# A nanobody against Bacteroidales thioredoxin

The target was thioredoxin from Bacteroidales: MPVIHLSEKEFSEKVVNIETISSQWKYKGDKPALIDFFATWCGPCKALSPILEELAEEYKDRIYIYKIDVDKEEKLSEIFGIRTVPTLLFSPLKGDPYMTSGVIPKHELKKKIEEILLK

The starting nanobody, numbered sequentially rather than by an antibody scheme: ELQLVESGGGLVQAGGSLTVSCAASGRTLSDYVSGWSRQAPGKERELVAGIVTDYLKLYADSVKGRFTISRDNAKNTLYLQMNSLKPEDTAMYYCAARDRDTWSLSDPGAYEYWGQGTQVTVSG

Co-folded model of the target and the binder:
């Protein structure tokens, strides 16, 4: 399964409804999601991209991996308070999301996937 | 460094309302993810409400529809408006914050800065 780019509309359809997000986080997907907020000018984001493609194949039946271009999706960047890229948002099937910014090694990223999304 | 001081606690009758405040100093509170936790005697501390941005707020299921978290950036102050209070809401209420680079509103251990707490007692 390839890594899928999301617009604001697609985020509201596939992840959470942004119109109600201030009241509750109600994830809409049938598998947990990892979401990468990135920018095309961001060197560390370019380095992360092939790692996400590897993980998308490795976990293809267990999680979704999405990407959001912060320059194209300014409202989403504002909602989540994105100040640095890359920033990763982990949305489990149930419960609250987890967010972390900066680059982490692949093995740590897999550990977070297992602990937060697949636990 | 960020310092947090709660106020506004007190005794209130069941069904009543109360607002607790958390004054922040030393740093700008809006640069942090912040929220409210509570701890009743003999129980573990639990997250009540959190605010990431003015658009993104999260609440524990036990308080949804009754409690509202808000932030006044001009006063550098976090608020928790508590309505329809129940005896089980009786607890020490703590203001908490953490750096915006990593957040989880469901894990009290993720918060790095804590106030000393303000007691809320709901009598029935």
């Amino acid at each position: 399964m390839p890594v899928i780019h999301l617009s604001e509309k697609e985020f509201s359809e596939k992840v959470v409804n942004i119109e109600t997000i201030s009241s509750q986080w109600k994830y809409k997907g049938d598998k947990p999601a990892l979401i990468d907020f990135f920018a095309t000018w961001c060197g560390p984001c370019k380095a992360l991209s092939p790692i996400l493609e590897e993980l998308a194949e490795e976990y293809k039946d267990r999680i979704y991996i999405y990407k959001i271009d912060v320059d194209k999706e300014e409202k989403l960047s504002e909602i989540f308070g994105i100040r640095t890229v890359p920033t990763l948002l982990f949305s489990p099937l149930k419960g609250d999301p987890y967010m972390t910014s900066g680059v982490i090694p692949k093995h740590e990223l897999k550990k977070k996937i297992e602990e937060i999304l697949l636990k | 460094e960020l310092q947090l001081v709660e106020s506004g606690g007190g005794l209130v009758q069941a069904g009543g309302s109360l607002t607790v405040s958390c004054a922040a100093s030393g740093r700008t509170l809006s640069d942090y993810v912040s929220g409210w936790s509570r701890q009743a005697p003999g129980k573990e501390r639990e997250l009540v409400a959190g605010i990431v941005t003015d658009y993104l707020k999260l609440y524990a299921d036990s308080v949804k529809g009754r409690f509202t978290i808000s932030r006044d950036n001009a006063k550098n102050t976090l608020y928790l408006q508590m309505n329809s209070l129940k005896p089980e809401d009786t607890a020490m209420y703590y203001c908490a914050a953490r750096d915006r680079d990593t957040w989880s509103l469901s894990d009290p251990g993720a918060y790095e800065y804590w106030g000393q707490g303000t007691q809320v007692t709901v009598s029935g």

All structures and changes in binding described here were computed from modelled complexes, not measured.

## CDR2 and the CDR3 contacts

The first candidate, T53E/K57R/S104G, was predicted to bind much more weakly than the starting design and could not be placed reliably. Binder T53 had rested against target I79 and hydrogen-bonded to its backbone, a role probably ill-suited to a longer, charged glutamate. Glycine also removed the side chain that lay on target Y98, so the cause was ambiguous.

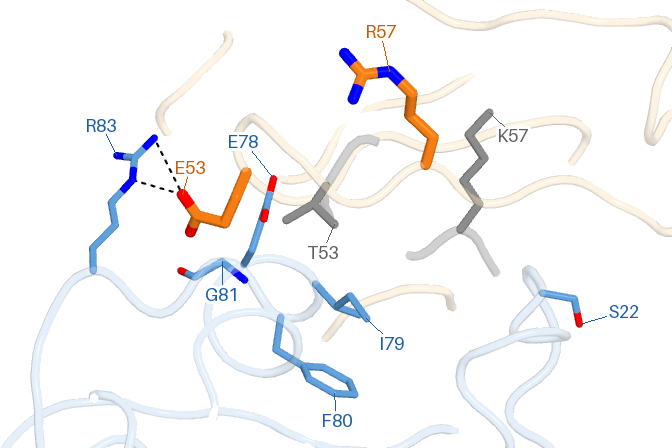
T53E and K57R near target S22, I79 and F80, with old side chains gray, new ones orange and target residues blue. The close-ups each come from a single predicted structure, whose polar contacts are dashed; the text counts only contacts that most of the models share.

L56F alone left predicted binding about the same. The leucine had nestled among target I21, W25 and F80; phenylalanine kept the aromatic neighbours and traded I21 for target P97, apparently an even exchange.

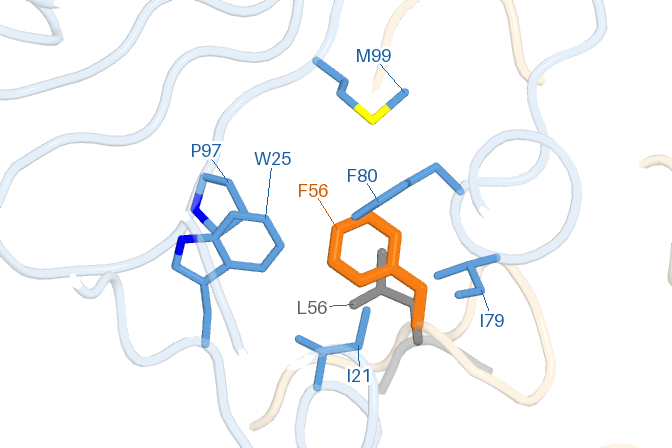
L56F among target I21, W25, F80 and P97.

T53I/D101V/T102L/W103M was predicted to bind far more weakly, with no dependable pose. Binder D101 and W103 had paired backbone to backbone with target S101 and M99, while binder T102 hydrogen-bonded to target T100. Losing the threonine hydroxyls and the tryptophan ring may have undermined both this strand pairing and the contact with target I79.

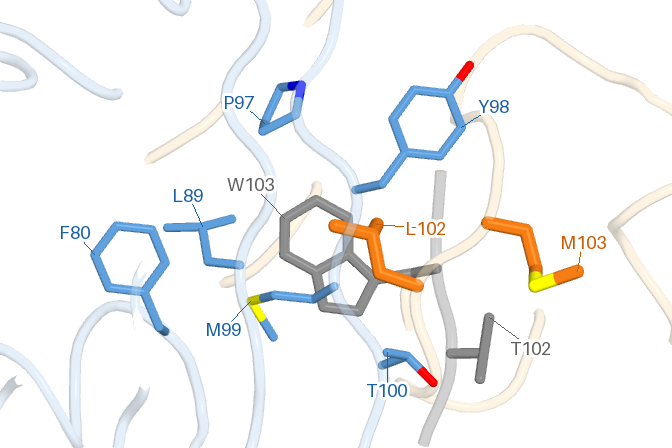
T102L and W103M beside target P97, Y98, M99 and T100.

With Y55L, modelled binding was essentially unchanged. The tyrosine's hydrogen bonds to target K75 and E78 disappeared, but leucine still leaned on target E78 and I79, which seemed sufficient here. The starting design remained the current lead.

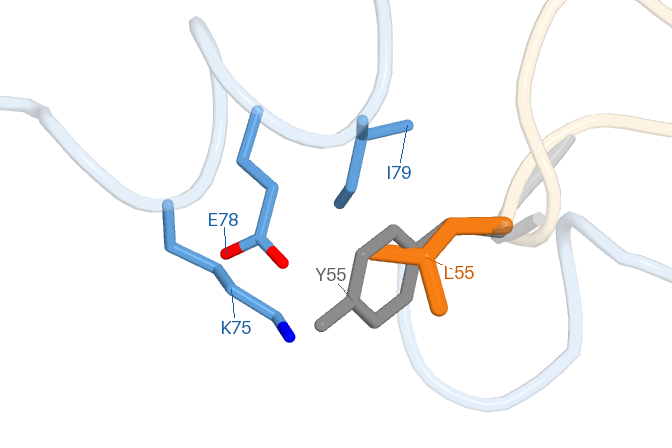
Y55L next to target K75, E78 and I79.

Y55G/L56F/R100L was predicted to bind much more weakly and gave no convincing complex. Since L56F had been tolerated alone, suspicion fell on glycine, which left no side chain against target E78 and I79, and on the loss of binder R100's hydrogen bond to the target G81 backbone.

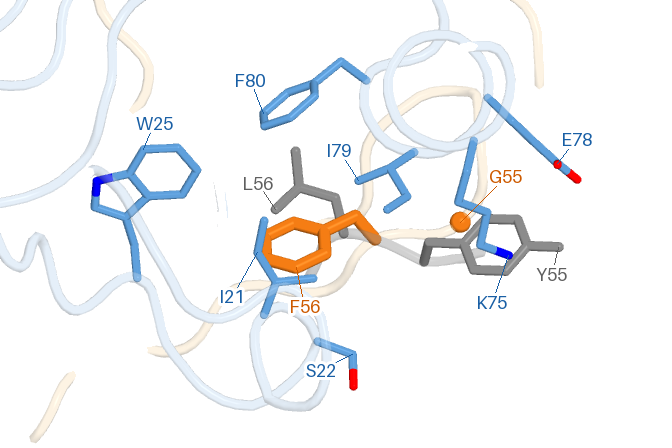
L56F and Y55G laid onto the earlier design's pose, near target W25, E78, I79 and F80.

V52Y/Y55G/L56I was likewise expected to bind far more weakly, and its position on the target was uncertain. Glycine again removed the tyrosine's contacts with the target helix. Added bulk at binder V52, which had only grazed target F80, or the branching of isoleucine could also have disturbed CDR2.

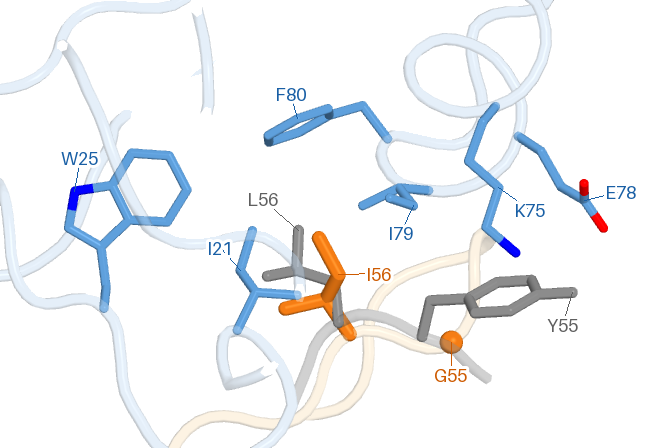
L56I and Y55G laid onto the earlier design's pose, beside target I21, W25, I79 and F80.

For D31A/L56D/Y59N, the prediction was much weaker binding, without a settled pose. Alanine could not keep binder D31's salt bridge to target R83. Aspartate would also have pushed a charge among target I21, W25 and F80, a plausible penalty in such greasy surroundings.

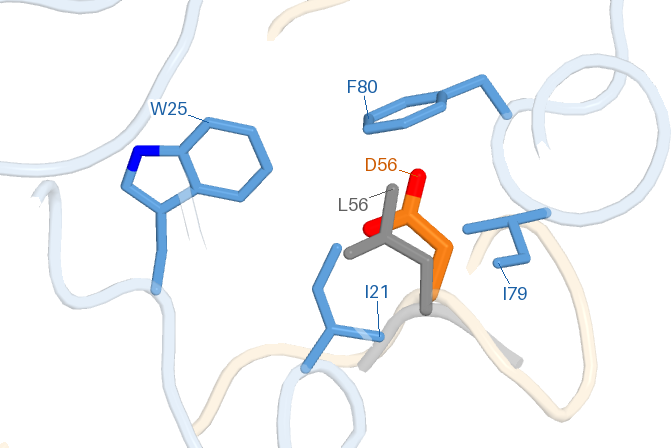
L56D laid onto the earlier design's pose, among target I21, W25, I79 and F80.

Y55V/L56I/Y59W/R100Q was predicted to bind far more weakly, leaving no trustworthy new contacts to inspect. Binder positions 55 and 56 stayed hydrophobic, but adjacent beta-branched residues may have fitted poorly around target I79 and F80. The other mutations could equally have contributed.

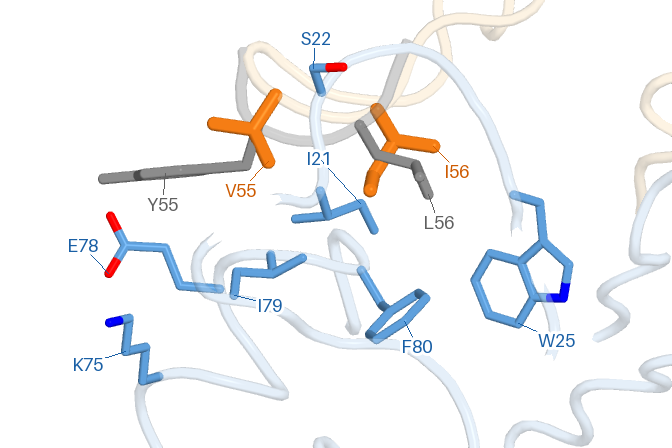
Y55V and L56I near target W25, E78, I79 and F80.

## The CDR2 edge and the flank of CDR3

K57A/R100L/P108L/G109D made no appreciable difference to predicted binding and was not kept. Binder K57 had only brushed target I21 and S22, whereas A57 formed a backbone hydrogen bond with I21. Binder L100 lost the bond to target G81 but still touched target R83, now without a like charge beside it. Gains and losses may have cancelled; the other mutated sites made no lasting contact.

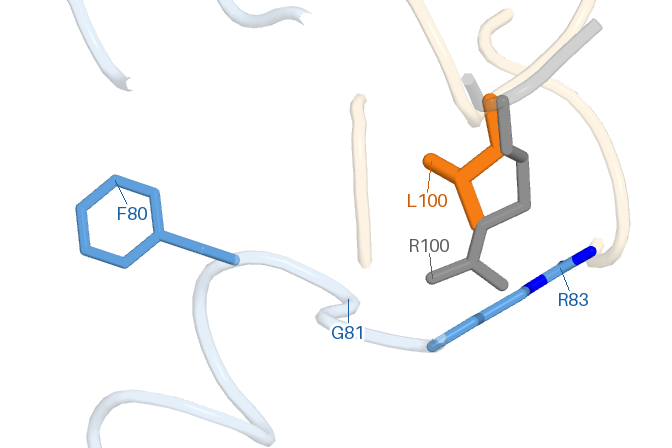
R100L beside target F80, G81 and R83.

L56F/K57A/A110R was predicted to bind more tightly and became the current lead. Binder F56 reached target P97 while retaining I21, W25 and F80. Binder A57 bonded to the target I21 backbone and lay against target S22, and binder Y59 settled onto target S23. Neither CDR2 mutation had yielded a gain in earlier candidates, so they may have cooperated, although binder R110 could have mattered without any steady contact.

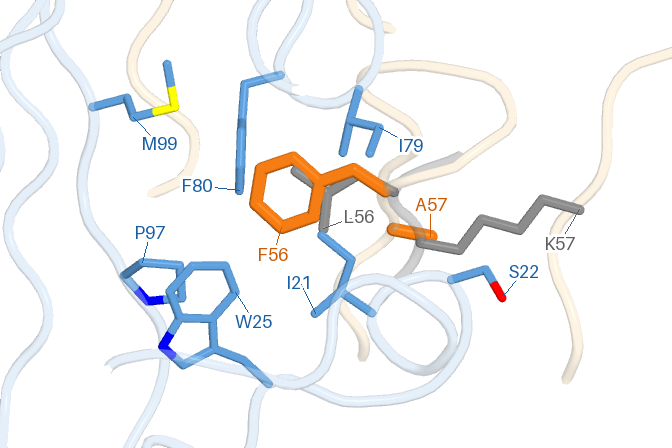
L56F and K57A with target I21, S22, W25, F80 and P97.

On this background, the Y55L candidate was predicted to bind more weakly. Leucine still met target E78 and I79, but gave up the hydrogen bonds to target K75 and E78 and a backbone bond to target S22. Binder A57 lost its hold on target I21 and S22, and binder F56 left target P97. A previously neutral mutation thus carried a cost, perhaps because the loop now sat differently.

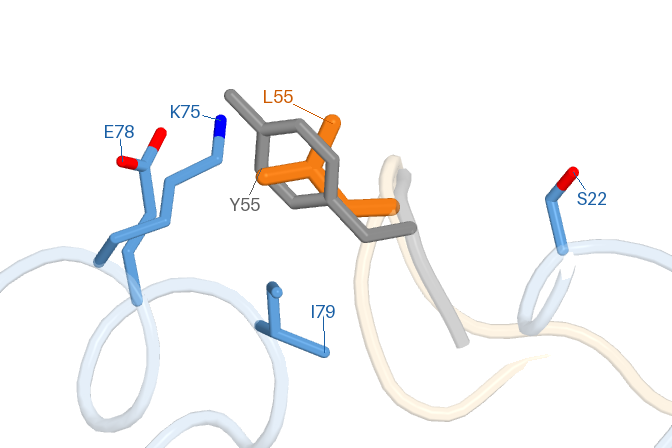
Y55L near target S22, K75, E78 and I79.

Y55L/S104R/G109D/E112D was predicted to bind more tightly, and all four mutations passed into the current lead. Binder S104 had simply rested on target Y98; arginine kept that contact and added a salt bridge to target D96 and a hydrogen bond to its backbone. The CDR2 losses seen with Y55L recurred, though binder F56 gained target I79 and binder L58 gained target Q24 and W25. Arginine was the likeliest source of the improvement, since neither new aspartate held the target, but it was never tested alone.

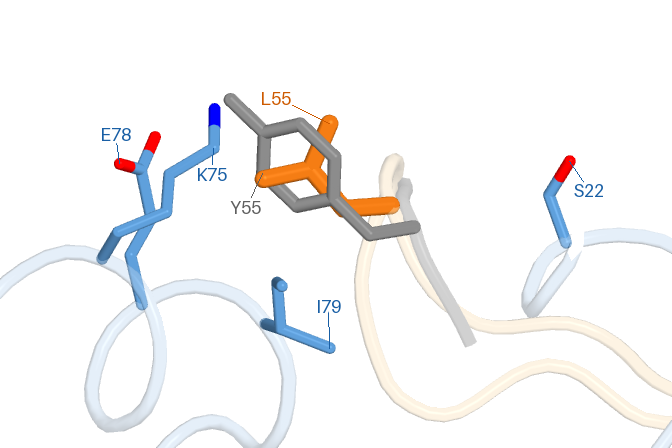
Y55L alongside target S22, K75, E78 and I79.

## CDR3 and the target surface around D96

R98Q tightened predicted binding and was carried into the current lead. Neither arginine nor glutamine at this binder position made steady contact with the target, and the only new contact was between binder R104 and target P97. An indirect effect on CDR3 shape or charge was possible, but the contacts did not really explain the gain.

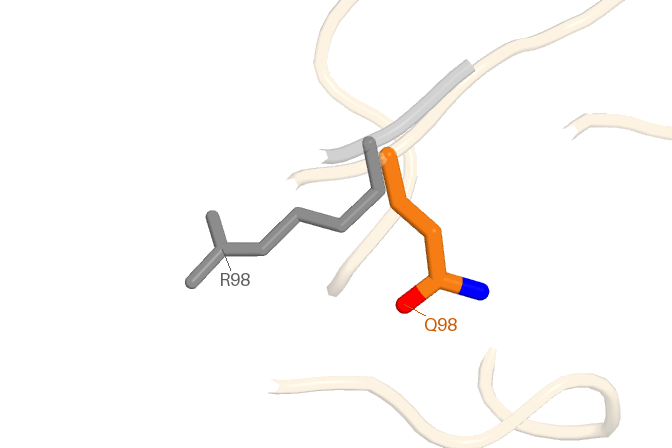
R98Q, with no target residue close enough to be drawn.

S34M/R100L/R110S/D112A was expected to bind more weakly than the current lead. Leucine removed the hydrogen bond to target G81, and binder R104 slipped off target P97. The other mutated sites had little or no contact, but because R100L had appeared in a neutral combination earlier, it could not be assigned all the blame.

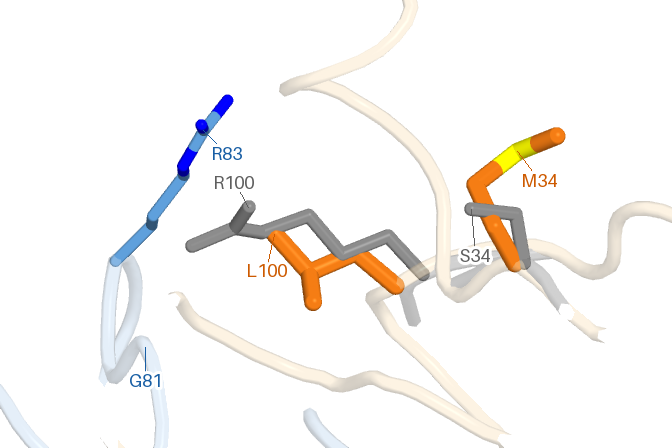
R100L and S34M with target G81 and R83.

Much weaker binding was predicted for T28P/R100L/R104G. Besides the lost bond to target G81, glycine erased the arginine's salt bridge and hydrogen bond to target D96 and scarcely reached target P97 and Y98. Binder L105 and S106 also lost their backbone hydrogen bonds to target D96, while binder position 28 stayed out of contact. This suggested that binder R104 helped organize its whole stretch of CDR3.

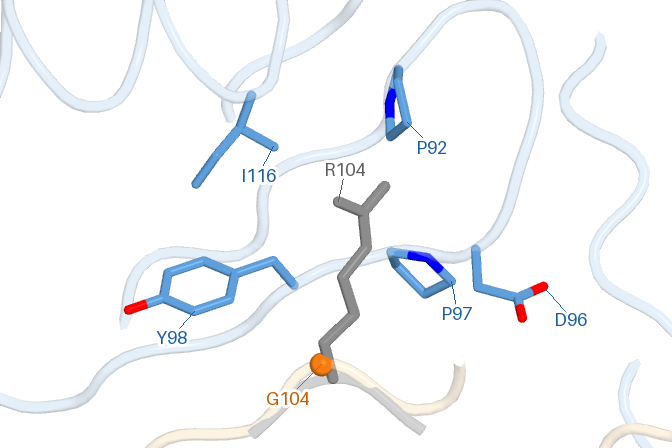
R104G near target D96, P97 and Y98.

L58R/R100L/L105I was predicted to bind more weakly. Binder R58 kept the leucine's contacts and formed a salt bridge with target D96, but binder R104 lost its own, as though the arginines competed. Binder I105 no longer hydrogen-bonded to that aspartate, binder Y59 left target S23, and the bond to target G81 was again missing.

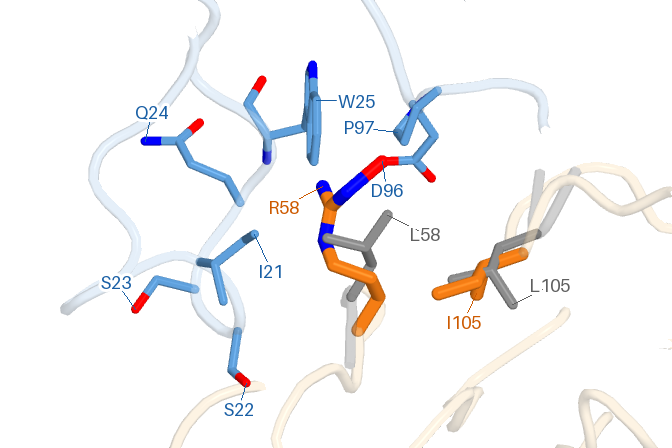
L58R and L105I with target S23, Q24, W25 and D96.

F56G/A57R/L105G was predicted to bind far more weakly, and no reliable complex emerged. Removing the phenylalanine ring would have vacated the patch formed by target I21, W25, I79 and F80. The other mutations may also have disturbed backbone bonds from binder A57 to target S23 and from binder L105 to target D96.

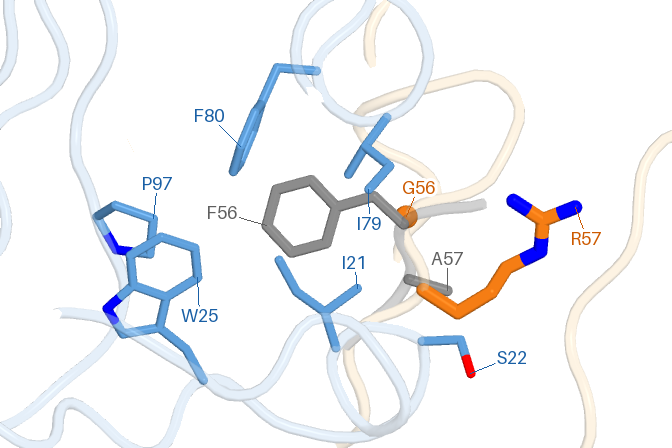
F56G and A57R laid onto the earlier design's pose, near target I21, W25, I79 and F80.

## The whole interface

The best design carried Y55L/L56F/K57A/R98Q/S104R/G109D/A110R/E112D and was predicted to bind much more tightly than the starting nanobody, with a confidently modelled interface.

Its sequence was: ELQLVESGGGLVQAGGSLTVSCAASGRTLSDYVSGWSRQAPGKERELVAGIVTDLFALYADSVKGRFTISRDNAKNTLYLQMNSLKPEDTAMYYCAAQDRDTWRLSDPDRYDYWGQGTQVTVSG

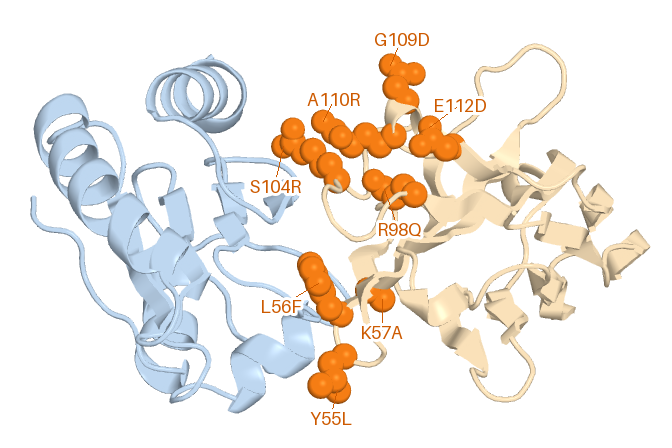
The whole final complex, with the target pale blue, the binder pale orange and side chains that differ from the start as orange spheres.

In CDR2, the predictions favored leucine or phenylalanine at binder position 56, against target I21, W25 and F80, with phenylalanine doing best alongside a small alanine at 57. Binder position 55 needed enough side chain to cover target E78 and I79, and whether leucine could replace tyrosine depended on the background. Binder T53 stayed bonded to the target I79 backbone in every lead.

In CDR3, they favored keeping binder D101, T102 and W103 along the target strand from Y98 to S101, followed by an arginine at 104 that engaged target D96 together with binder L105 and S106. Glutamine was preferred to arginine at binder position 98, for reasons that remained unclear. Binder D31 and R100 were retained against target R83 and G81.

The predictions disfavored candidates with glycine at binder positions 55, 56 or 104, a charge at 53 or 56, beta-branched residues at 55 or 56, or a second arginine vying for target D96. These cautions all came from combined mutations, so they were less certain for any single position.